# Tuning a minibinder against FlgN

The target is the FlgN protein from Mycetocola, or possibly one domain of it.

Target sequence: MIENDGGVSGFAPGELSRVLDLLDQQRRRILELSALVSAGRRELLRSTGVLSWRSPARLEFDSRLSDVHRVLASGSNALQVALAECNRACDLVRSGLAAEGAGIAAGSSFVGLPARGAR

Starting binder: MEEFKRKADEKLKTLAELAKQQEENKNPSEKLKKAIEEYLKELEEYKDLVMGQIREEIEGLKGIEREAIELGFLRPSDVNL

A model of the two together, with the target as the first chain:
Amino acid sequence: MIENDGGVSGFAPGELSRVLDLLDQQRRRILELSALVSAGRRELLRSTGVLSWRSPARLEFDSRLSDVHRVLASGSNALQVALAECNRACDLVRSGLAAEGAGIAAGSSFVGLPARGAR
Amino acid sequence: MEEFKRKADEKLKTLAELAKQQEENKNPSEKLKKAIEEYLKELEEYKDLVMGQIREEIEGLKGIEREAIELGFLRPSDVNL
């Protein structure tokens, strides 16, 4: 909402730092959820692995349980992809911070940050 | 999310106890069958809850990336929106 100059100029260290904090917070949330999903998958395997009974309903149980495992595995995979994206975004944003800290705003820098407002 | 795990664990406990009783009594298969269905239903609801939370976190990342793009810290080609 508060759009000063549409990021044209005035690179503010506070805004960059805030974005990095948001990415770090998101990384922690993704890591926490990933660990929770992994623990739940392990517990599901352990707890259902002790069910030993034979009945006509066993095939349906196995099929539906397998579907749950497959979907949760795909969710874990999506979280790993998101984590990698989050880490990459952090790296790119920090690279712009490092370039700015070195005072290289003189050039058409394309490292994530336009020097001095799109100059 | 912990609440759904506890509900599923409670239904699994009921399932395990009925399975043990069936081994001892040999006849309560209708109750066991129902407990199986109730456990699977809870488990599928837990799965849906977890997948919803996963989607929320992915959308949260995308929101931050969009803001970073608007601020000039990332290019649209750097992210998968």
């Amino acid at each position: 909402m508060i759009e000063n100059d549409g990021g044209v100029s005035g690179f503010a260290p506070g805004e960059l730092s805030r974005v990095l904090d948001l990415l770090d917070q998101q990384r922690r949330r993704i890591l926490e959820l990933s660990a929770l999903v992994s623990a739940g998958r392990r517990e599901l395997l352990r707890s259902t692995g002790v069910l030993s009974w034979r009945s006509p309903a066993r095939l349906e149980f196995d099929s539906r349980l397998s579907d749950v495992h497959r979907v949760l595995a795909s969710g874990s995979n999506a979280l790993q992809v998101a984590l990698a994206e989050c880490n990459r975004a952090c790296d790119l944003v920090r690279s712009g911070l490092a370039a700015e800290g070195a005072g290289i705003a003189a050039g058409s820098s394309f490292v994530g940050l336009p020097a001095r407002g799109a100059r | 999310m912990e609440e759904f795990k506890r509900k599923a664990d409670e239904k699994l406990k009921t399932l395990a106890e009925l399975a043990k009783q069936q081994e001892e009594n040999k006849n309560p298969s209708e109750k066991l069958k129902k407990a199986i269905e109730e456990y699977l239903k809870e488990l599928e609801e837990y799965k849906d809850l977890v997948m919803g939370q996963i989607r929320e976190e992915i959308e949260g990342l995308k929101g931050i990336e969009r803001e970073a793009i608007e601020l000039g810290f990332l290019r649209p080609s750097d992210v998968n929106l």

All structures and binding changes described here are computed predictions, not measurements.

## Step 1: G60A and F73L

The binder's Gly60 grazes target Gln26, while its loop residue Phe73 rests on target Glu15, Leu16 and Val19. Predicted binding with G60A and F73L holds, and the starting design remains the running best.

Ala60 still only grazes Gln26. Leu73 keeps Leu16 and Val19 and trades Glu15 for target Phe11, suggesting that this greasy patch does not require an aromatic ring.

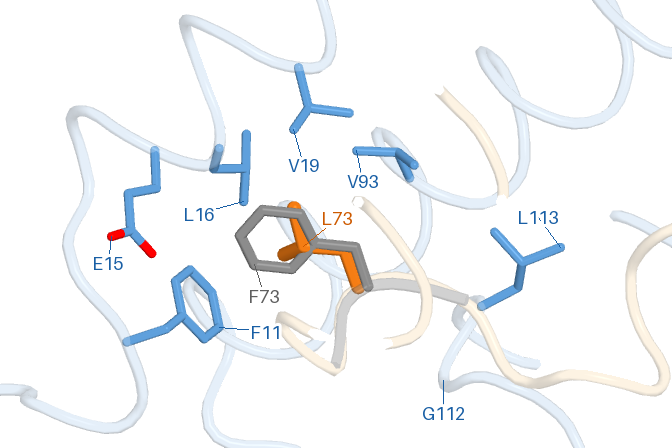
F73L near target Phe11, Glu15, Leu16 and Val19, with the old side chain gray, the new one orange and target residues blue. Each close-up shows one of several predicted models, with close polar atoms joined by dashes; a bond that most other predictions lack is treated as absent in the text.

## Step 2: I54T and G72V

Ile54, on the binder's second helix, sits against target Leu33, Gly75 and Leu79; Gly72 has no stable partner. The predicted call on I54T with G72V is reduced binding, so the pair is dropped.

Thr54 keeps only Leu79, Val72 reaches target Leu92, and the pose shifts. A small polar side chain probably fills the site at 54 poorly, though valine could also strain the loop.

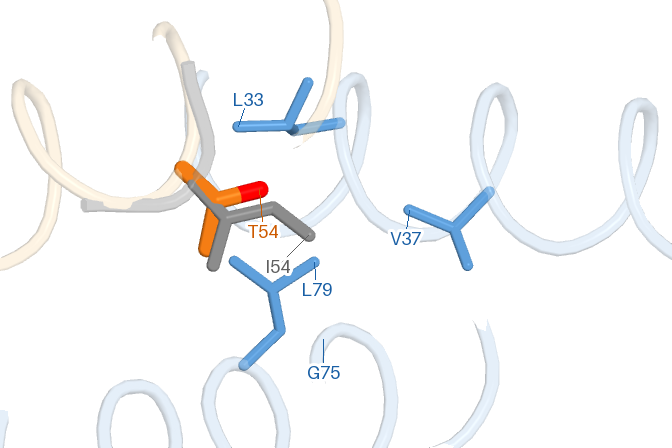
I54T beside target Leu33, Val37, Gly75 and Leu79.

## Step 3: L61F and E65K

The binder's Leu61 touches target Gln26, Ala82 and Cys86, and its Glu65 lies near the like-charged target Glu85. Against the running best, the L61F and E65K variant wins on predicted affinity, and both substitutions are carried forward.

Phe61 lies across target Leu23, Glu85, Cys86 and Ala89. Lys65 finds no lasting partner but removes the pairing of two acids. Broader packing, relief of repulsion or both could explain the gain.

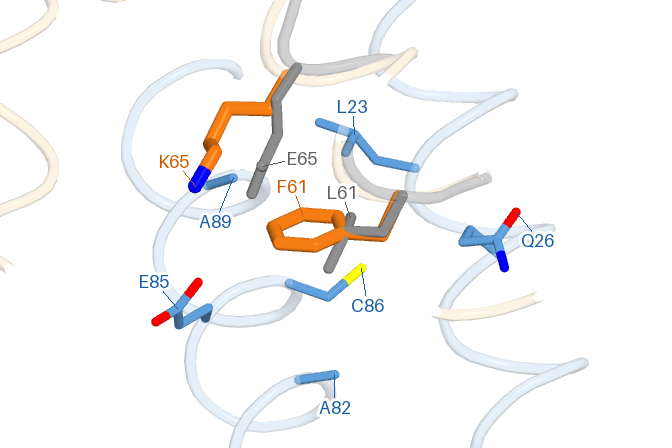
L61F and E65K with target Leu23, Gln26, Ala82, Glu85, Cys86 and Ala89.

## Step 4: L40A and F61S

The binder's Leu40 leans on target Phe61 and Arg64, while the binder's own Phe61 covers the patch around target Cys86. Together, L40A and F61S are predicted to be detrimental to binding, and neither is kept.

Ala40 retains only Arg64, and Ser61 exchanges its packing for a hydrogen bond to target Gln26. The salt bridge from binder Glu44 to Arg64 also goes. Stripping nonpolar surface from two sites is the likely cost.

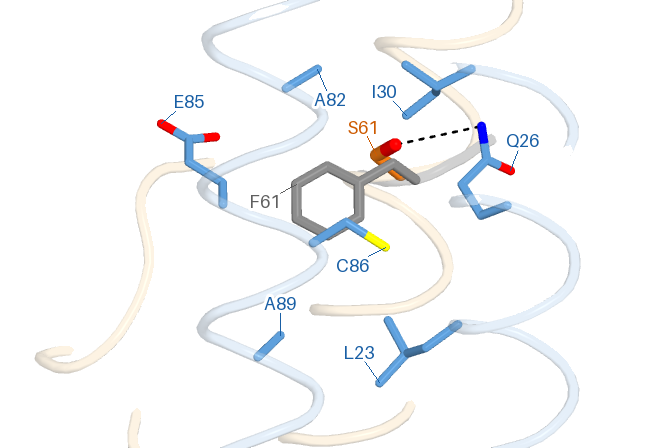
F61S near target Leu23, Gln26, Glu85, Cys86 and Ala89.

## Step 5: E67P and F73M

The binder's Glu67 forms a salt bridge with target Arg18, and its Phe73 covers target Glu15, Leu16 and Val19. In this model, E67P with F73M appears to leave the binder much worse at binding, and the running best stands.

Neither new residue holds a contact, and binder Leu74 and Asp78 lose target Val93 and Leu92, respectively. Proline lacks the backbone hydrogen a helix needs, so it may distort the helix end and displace the following loop.

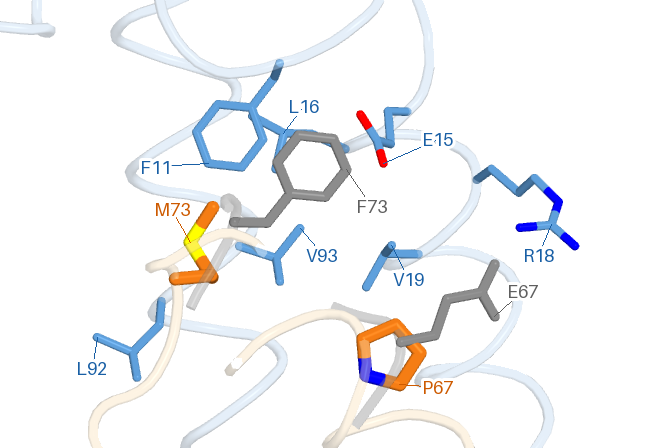
E67P and F73M near target Glu15, Leu16, Arg18 and Val19.

## Step 6: I58W and I64F

The binder's Ile58 touches target Ala78, and its Ile64 nestles against target Leu22, Leu23 and Gln26. Predicted binding with I58W and I64F worsens sharply, so both are discarded.

Trp58 meets target Ala82 instead, and Phe64 swaps Gln26 for target Val19. Further away, binder Tyr46 and Val50 both lose target Leu72. One or both rings may be too bulky for the helix to lie flush.

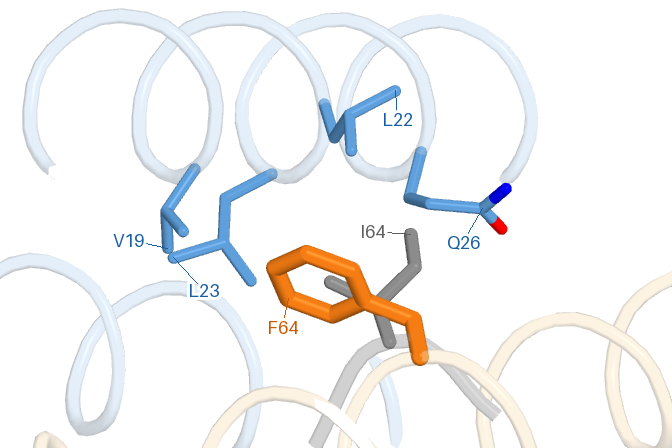
I64F among target Val19, Leu22, Leu23 and Gln26.

## Step 7: E37K and F73M

In the running best, Glu37 pairs with target Arg64, and Phe73 sits on target Glu15, Leu16 and Val19. E37K with F73M is predicted to do essentially nothing to binding, and the pair is not adopted.

Lys37 gives up the salt bridge, which seems dispensable. Met73 keeps all three of the phenylalanine's partners, which points to the proline as the main trouble in step 5.

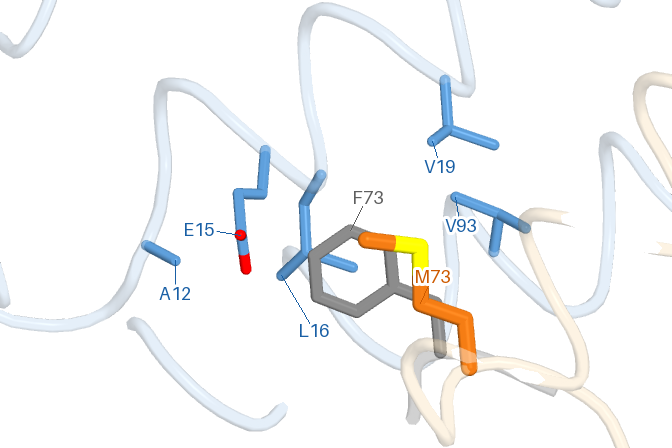
F73M against target Glu15, Leu16 and Val19.

## Step 8: I54L and E67T

The binder's Ile54 contacts target Leu33, Gly75 and Leu79, and its Glu67 pairs with target Arg18. The I54L and E67T variant ties on predicted affinity with the running best, which stays in place.

Leu54 preserves the same partners, as threonine did not, so hydrophobic bulk probably matters more than branching. Thr67 drops the salt bridge with no evident net penalty.

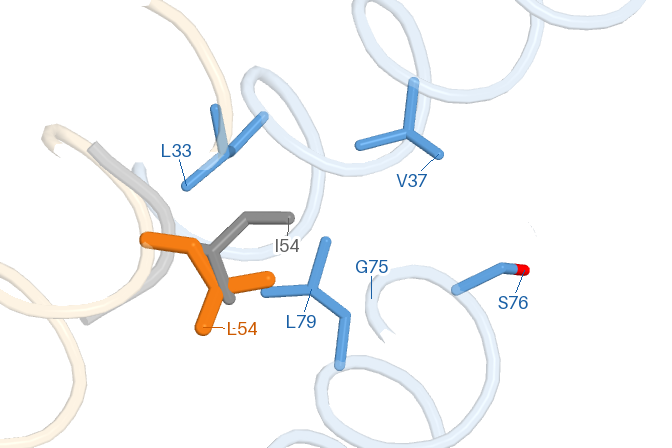
I54L beside target Leu33, Gly75 and Leu79.

## Step 9: L43V and I64G

The binder's Leu43 meets target Leu44, and its Ile64 lies against target Leu22, Leu23 and Gln26. Applied to this binder, L43V and I64G are predicted to harm binding and are left behind.

Val43 keeps Leu44 and adds target Val68, whereas Gly64 merely brushes the isoleucine's partners. Glycine is the likelier cause, since it vacates a hydrophobic site and tends to destabilize helices.

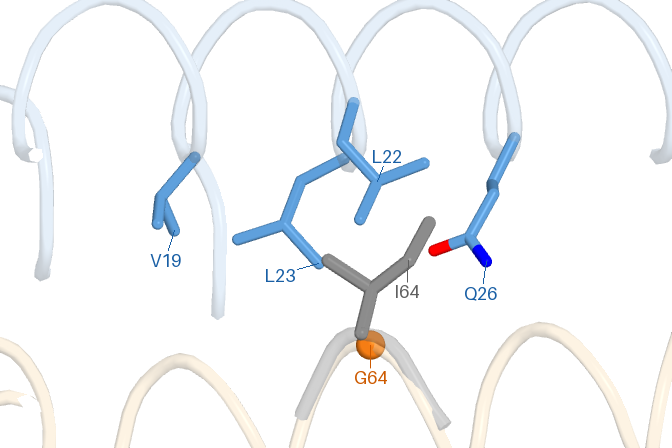
I64G near target Leu22, Leu23 and Gln26.

## Step 10: Y46E and L74Y

The binder's Tyr46 rests on target Leu72, and its Leu74 on target Leu92 and Val93. In the model, Y46E with L74Y leaves the binder worse at binding, so the running best is unchanged.

Glu46 finds no partner, and Tyr74 keeps Leu92 but trades Val93 for target Ala89. A carboxylate is a poor match for a leucine surface, though the larger loop residue may contribute too.

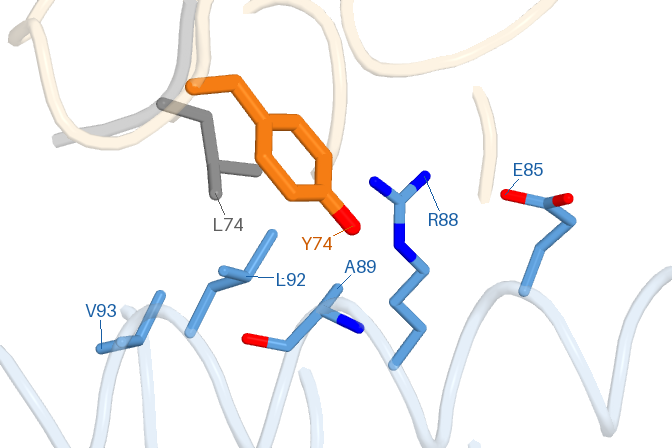
L74Y near target Ala89, Leu92 and Val93.

## Step 11: K5R and F61N

Lys5, on the binder's first helix, lies against target Glu43, and binder Phe61 spans target Leu23, Glu85, Cys86 and Ala89. Predicted binding with K5R and F61N worsens, and neither is retained.

Arg5 only skims the target, and Asn61 touches just target Gln26. As with serine, a small polar residue at 61 abandons the nonpolar patch, plausibly the larger loss.

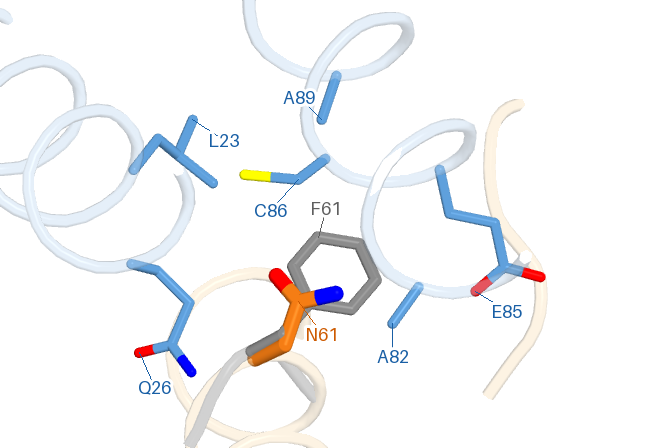
F61N near target Leu23, Gln26, Glu85, Cys86 and Ala89.

## Step 12: L40E and F73H

The binder's Leu40 contacts target Phe61 and Arg64, and its Phe73 covers target Glu15, Leu16 and Val19. The prediction for L40E with F73H is reduced binding, so this pair is set aside.

Glu40 loses the target's Phe61 and touches Arg64 without forming a salt bridge. His73 has the same partners as leucine in step 1 but is more polar. Either change could weaken a hydrophobic contact.

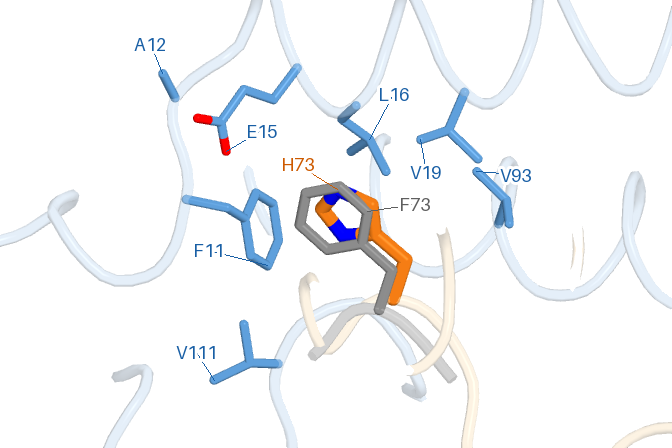
F73H near target Phe11, Glu15, Leu16 and Val19.

## Step 13: L40A and Q53K

The binder's Leu40 again starts against target Phe61 and Arg64, while its Gln53 touches target Leu33. Against the running best, the L40A and Q53K variant loses on predicted affinity and goes no further.

Lys53 keeps Leu33, but Ala40 again misses the target's Phe61. Steps 4 and 12 share that loss, which argues for leucine at 40, although it is never changed alone.

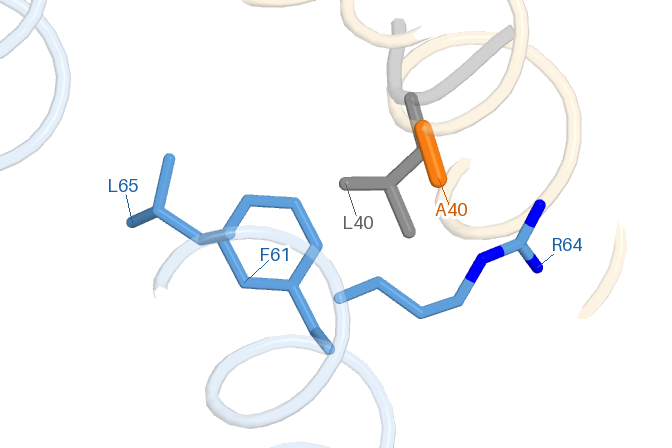
L40A beside target Phe61, Arg64 and Leu65.

## Step 14: A68K and L74H

The binder's Ala68 just brushes target Val19, and its Leu74 lies on target Leu92 and Val93. A68K with L74H is predicted to be strongly detrimental to binding, and both are rejected.

The model cannot place this variant reliably, so contacts offer no explanation. Lysine may crowd the space near Val19, or histidine may suit the hydrophobic loop site poorly.

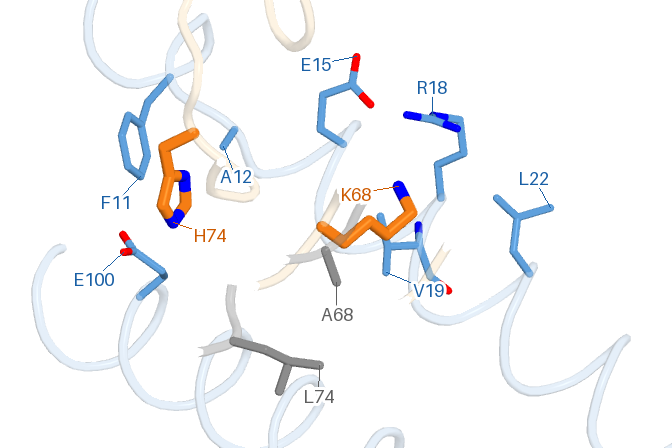
A68K and L74H laid onto the earlier design's pose, near target Glu15, Arg18, Val19 and Leu22.

## Step 15: E57D and E67K

The binder's Glu57 hydrogen-bonds to target Gln26, forms a salt bridge with target Arg29, and rests on Arg29 and Leu33. Its Glu67 pairs with target Arg18. In this model, E57D with E67K appears to weaken binding, and the running best stays.

Asp57, one carbon shorter, keeps only a backbone hydrogen bond to Gln26, and Lys67 has no partner. Since step 8 tolerates losing the Arg18 bridge, the shorter reach at 57 is the stronger suspect, though lysine may also repel Arg18.

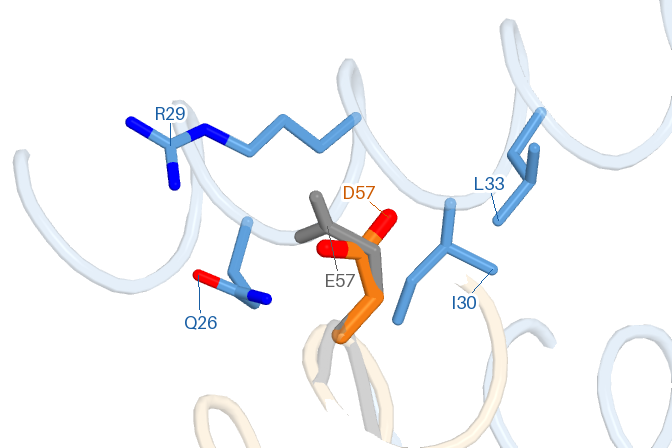
E57D near target Gln26, Arg29, Ile30 and Leu33.

## Step 16: E37A and A68E

The binder's Glu37 pairs with target Arg64, and its Ala68 sits at the edge of target Val19. Predicted binding with E37A and A68E worsens greatly, so neither is kept.

Again no trustworthy pose emerges to explain the result. Still, Glu37 seems expendable in step 7, and both charges at 68 accompany large losses, suggesting that this position needs to stay small or uncharged.

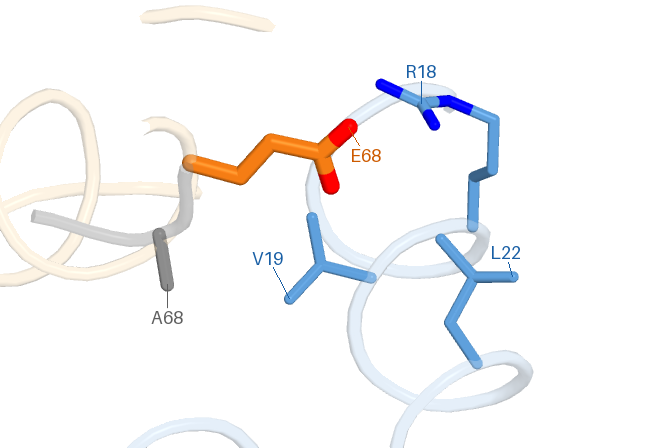
A68E laid onto the earlier design's pose, near target Arg18, Val19 and Leu22.

## Step 17: Y46L and G60F

The binder's Tyr46 touches target Leu72, and its Gly60 grazes target Gln26. The predicted call on Y46L with G60F is reduced binding, and the running best is retained.

Leu46 loses Leu72, as glutamate did, so the tyrosine's reach may matter. Phe60 lands on target Arg29 while binder Glu57 loses target Leu33, so crowding is also possible.

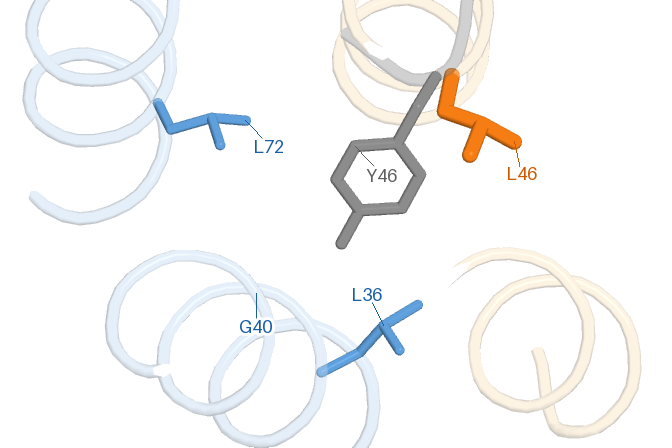
Y46L near target Leu36, Gly40 and Leu72.

## Step 18: Q22M and F61L

Gln22, on the binder's first helix, has no stable partner, while binder Phe61 covers target Leu23, Glu85, Cys86 and Ala89. The Q22M and F61L variant beats the running best on predicted affinity, and both substitutions are kept.

Met22 reaches target Leu51 and Phe61, and Leu61 regains its original partners, target Gln26, Ala82 and Cys86. The first helix also resettles, with binder Phe4 meeting target Leu33 and Leu36. Added hydrophobic packing from methionine is a plausible cause, but the two substitutions are not tested separately.

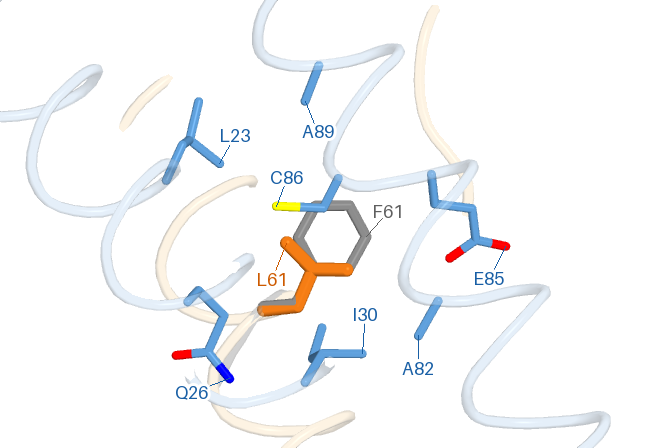
F61L near target Leu23, Gln26, Ala82, Glu85, Cys86 and Ala89.

## The overall best design

The best design comes from step 18: MEEFKRKADEKLKTLAELAKQMEENKNPSEKLKKAIEEYLKELEEYKDLVMGQIREEIEGLKGIKREAIELGFLRPSDVNL

It is predicted to bind far better than the starting design, with a confidently modelled interface. Because position 61 returns to leucine, only Q22M and E65K separate the two, so the overall gain needs no phenylalanine there. In this complex, binder Lys65 forms a salt bridge with target Glu85.

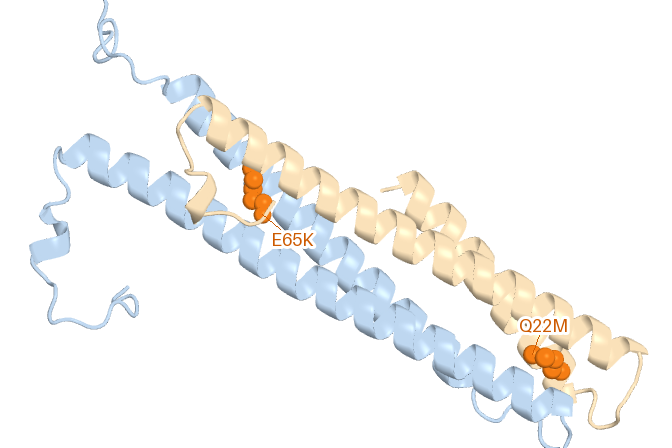
The whole final complex, with the target pale blue, the binder pale orange and side chains that differ from the start as orange spheres.

## What FlgN wants from a binder

The predictions favor a long hydrophobic face on the binder's second helix, though paired substitutions leave individual roles inferred. That means leucine at 40 against target Phe61, tyrosine at 46 against Leu72, isoleucine or leucine at 54 against Leu33 and Leu79, leucine or phenylalanine at 61 near Cys86, and isoleucine at 64 against Leu22 and Leu23. Methionine at 22 extends the packing from the first helix. The loop does well with phenylalanine, leucine or methionine at 73 and leucine at 74.

Among polar contacts, the predictions favor a full-length glutamate at 57 for target Gln26 and Arg29, and lysine at 65 opposite target Glu85. The salt bridges from binder positions 37 and 67 appear optional.

They disfavor small or polar replacements on the hydrophobic face, paired bulky rings at 58 and 64, proline at 67, and a long charged side chain in place of the binder's Ala68.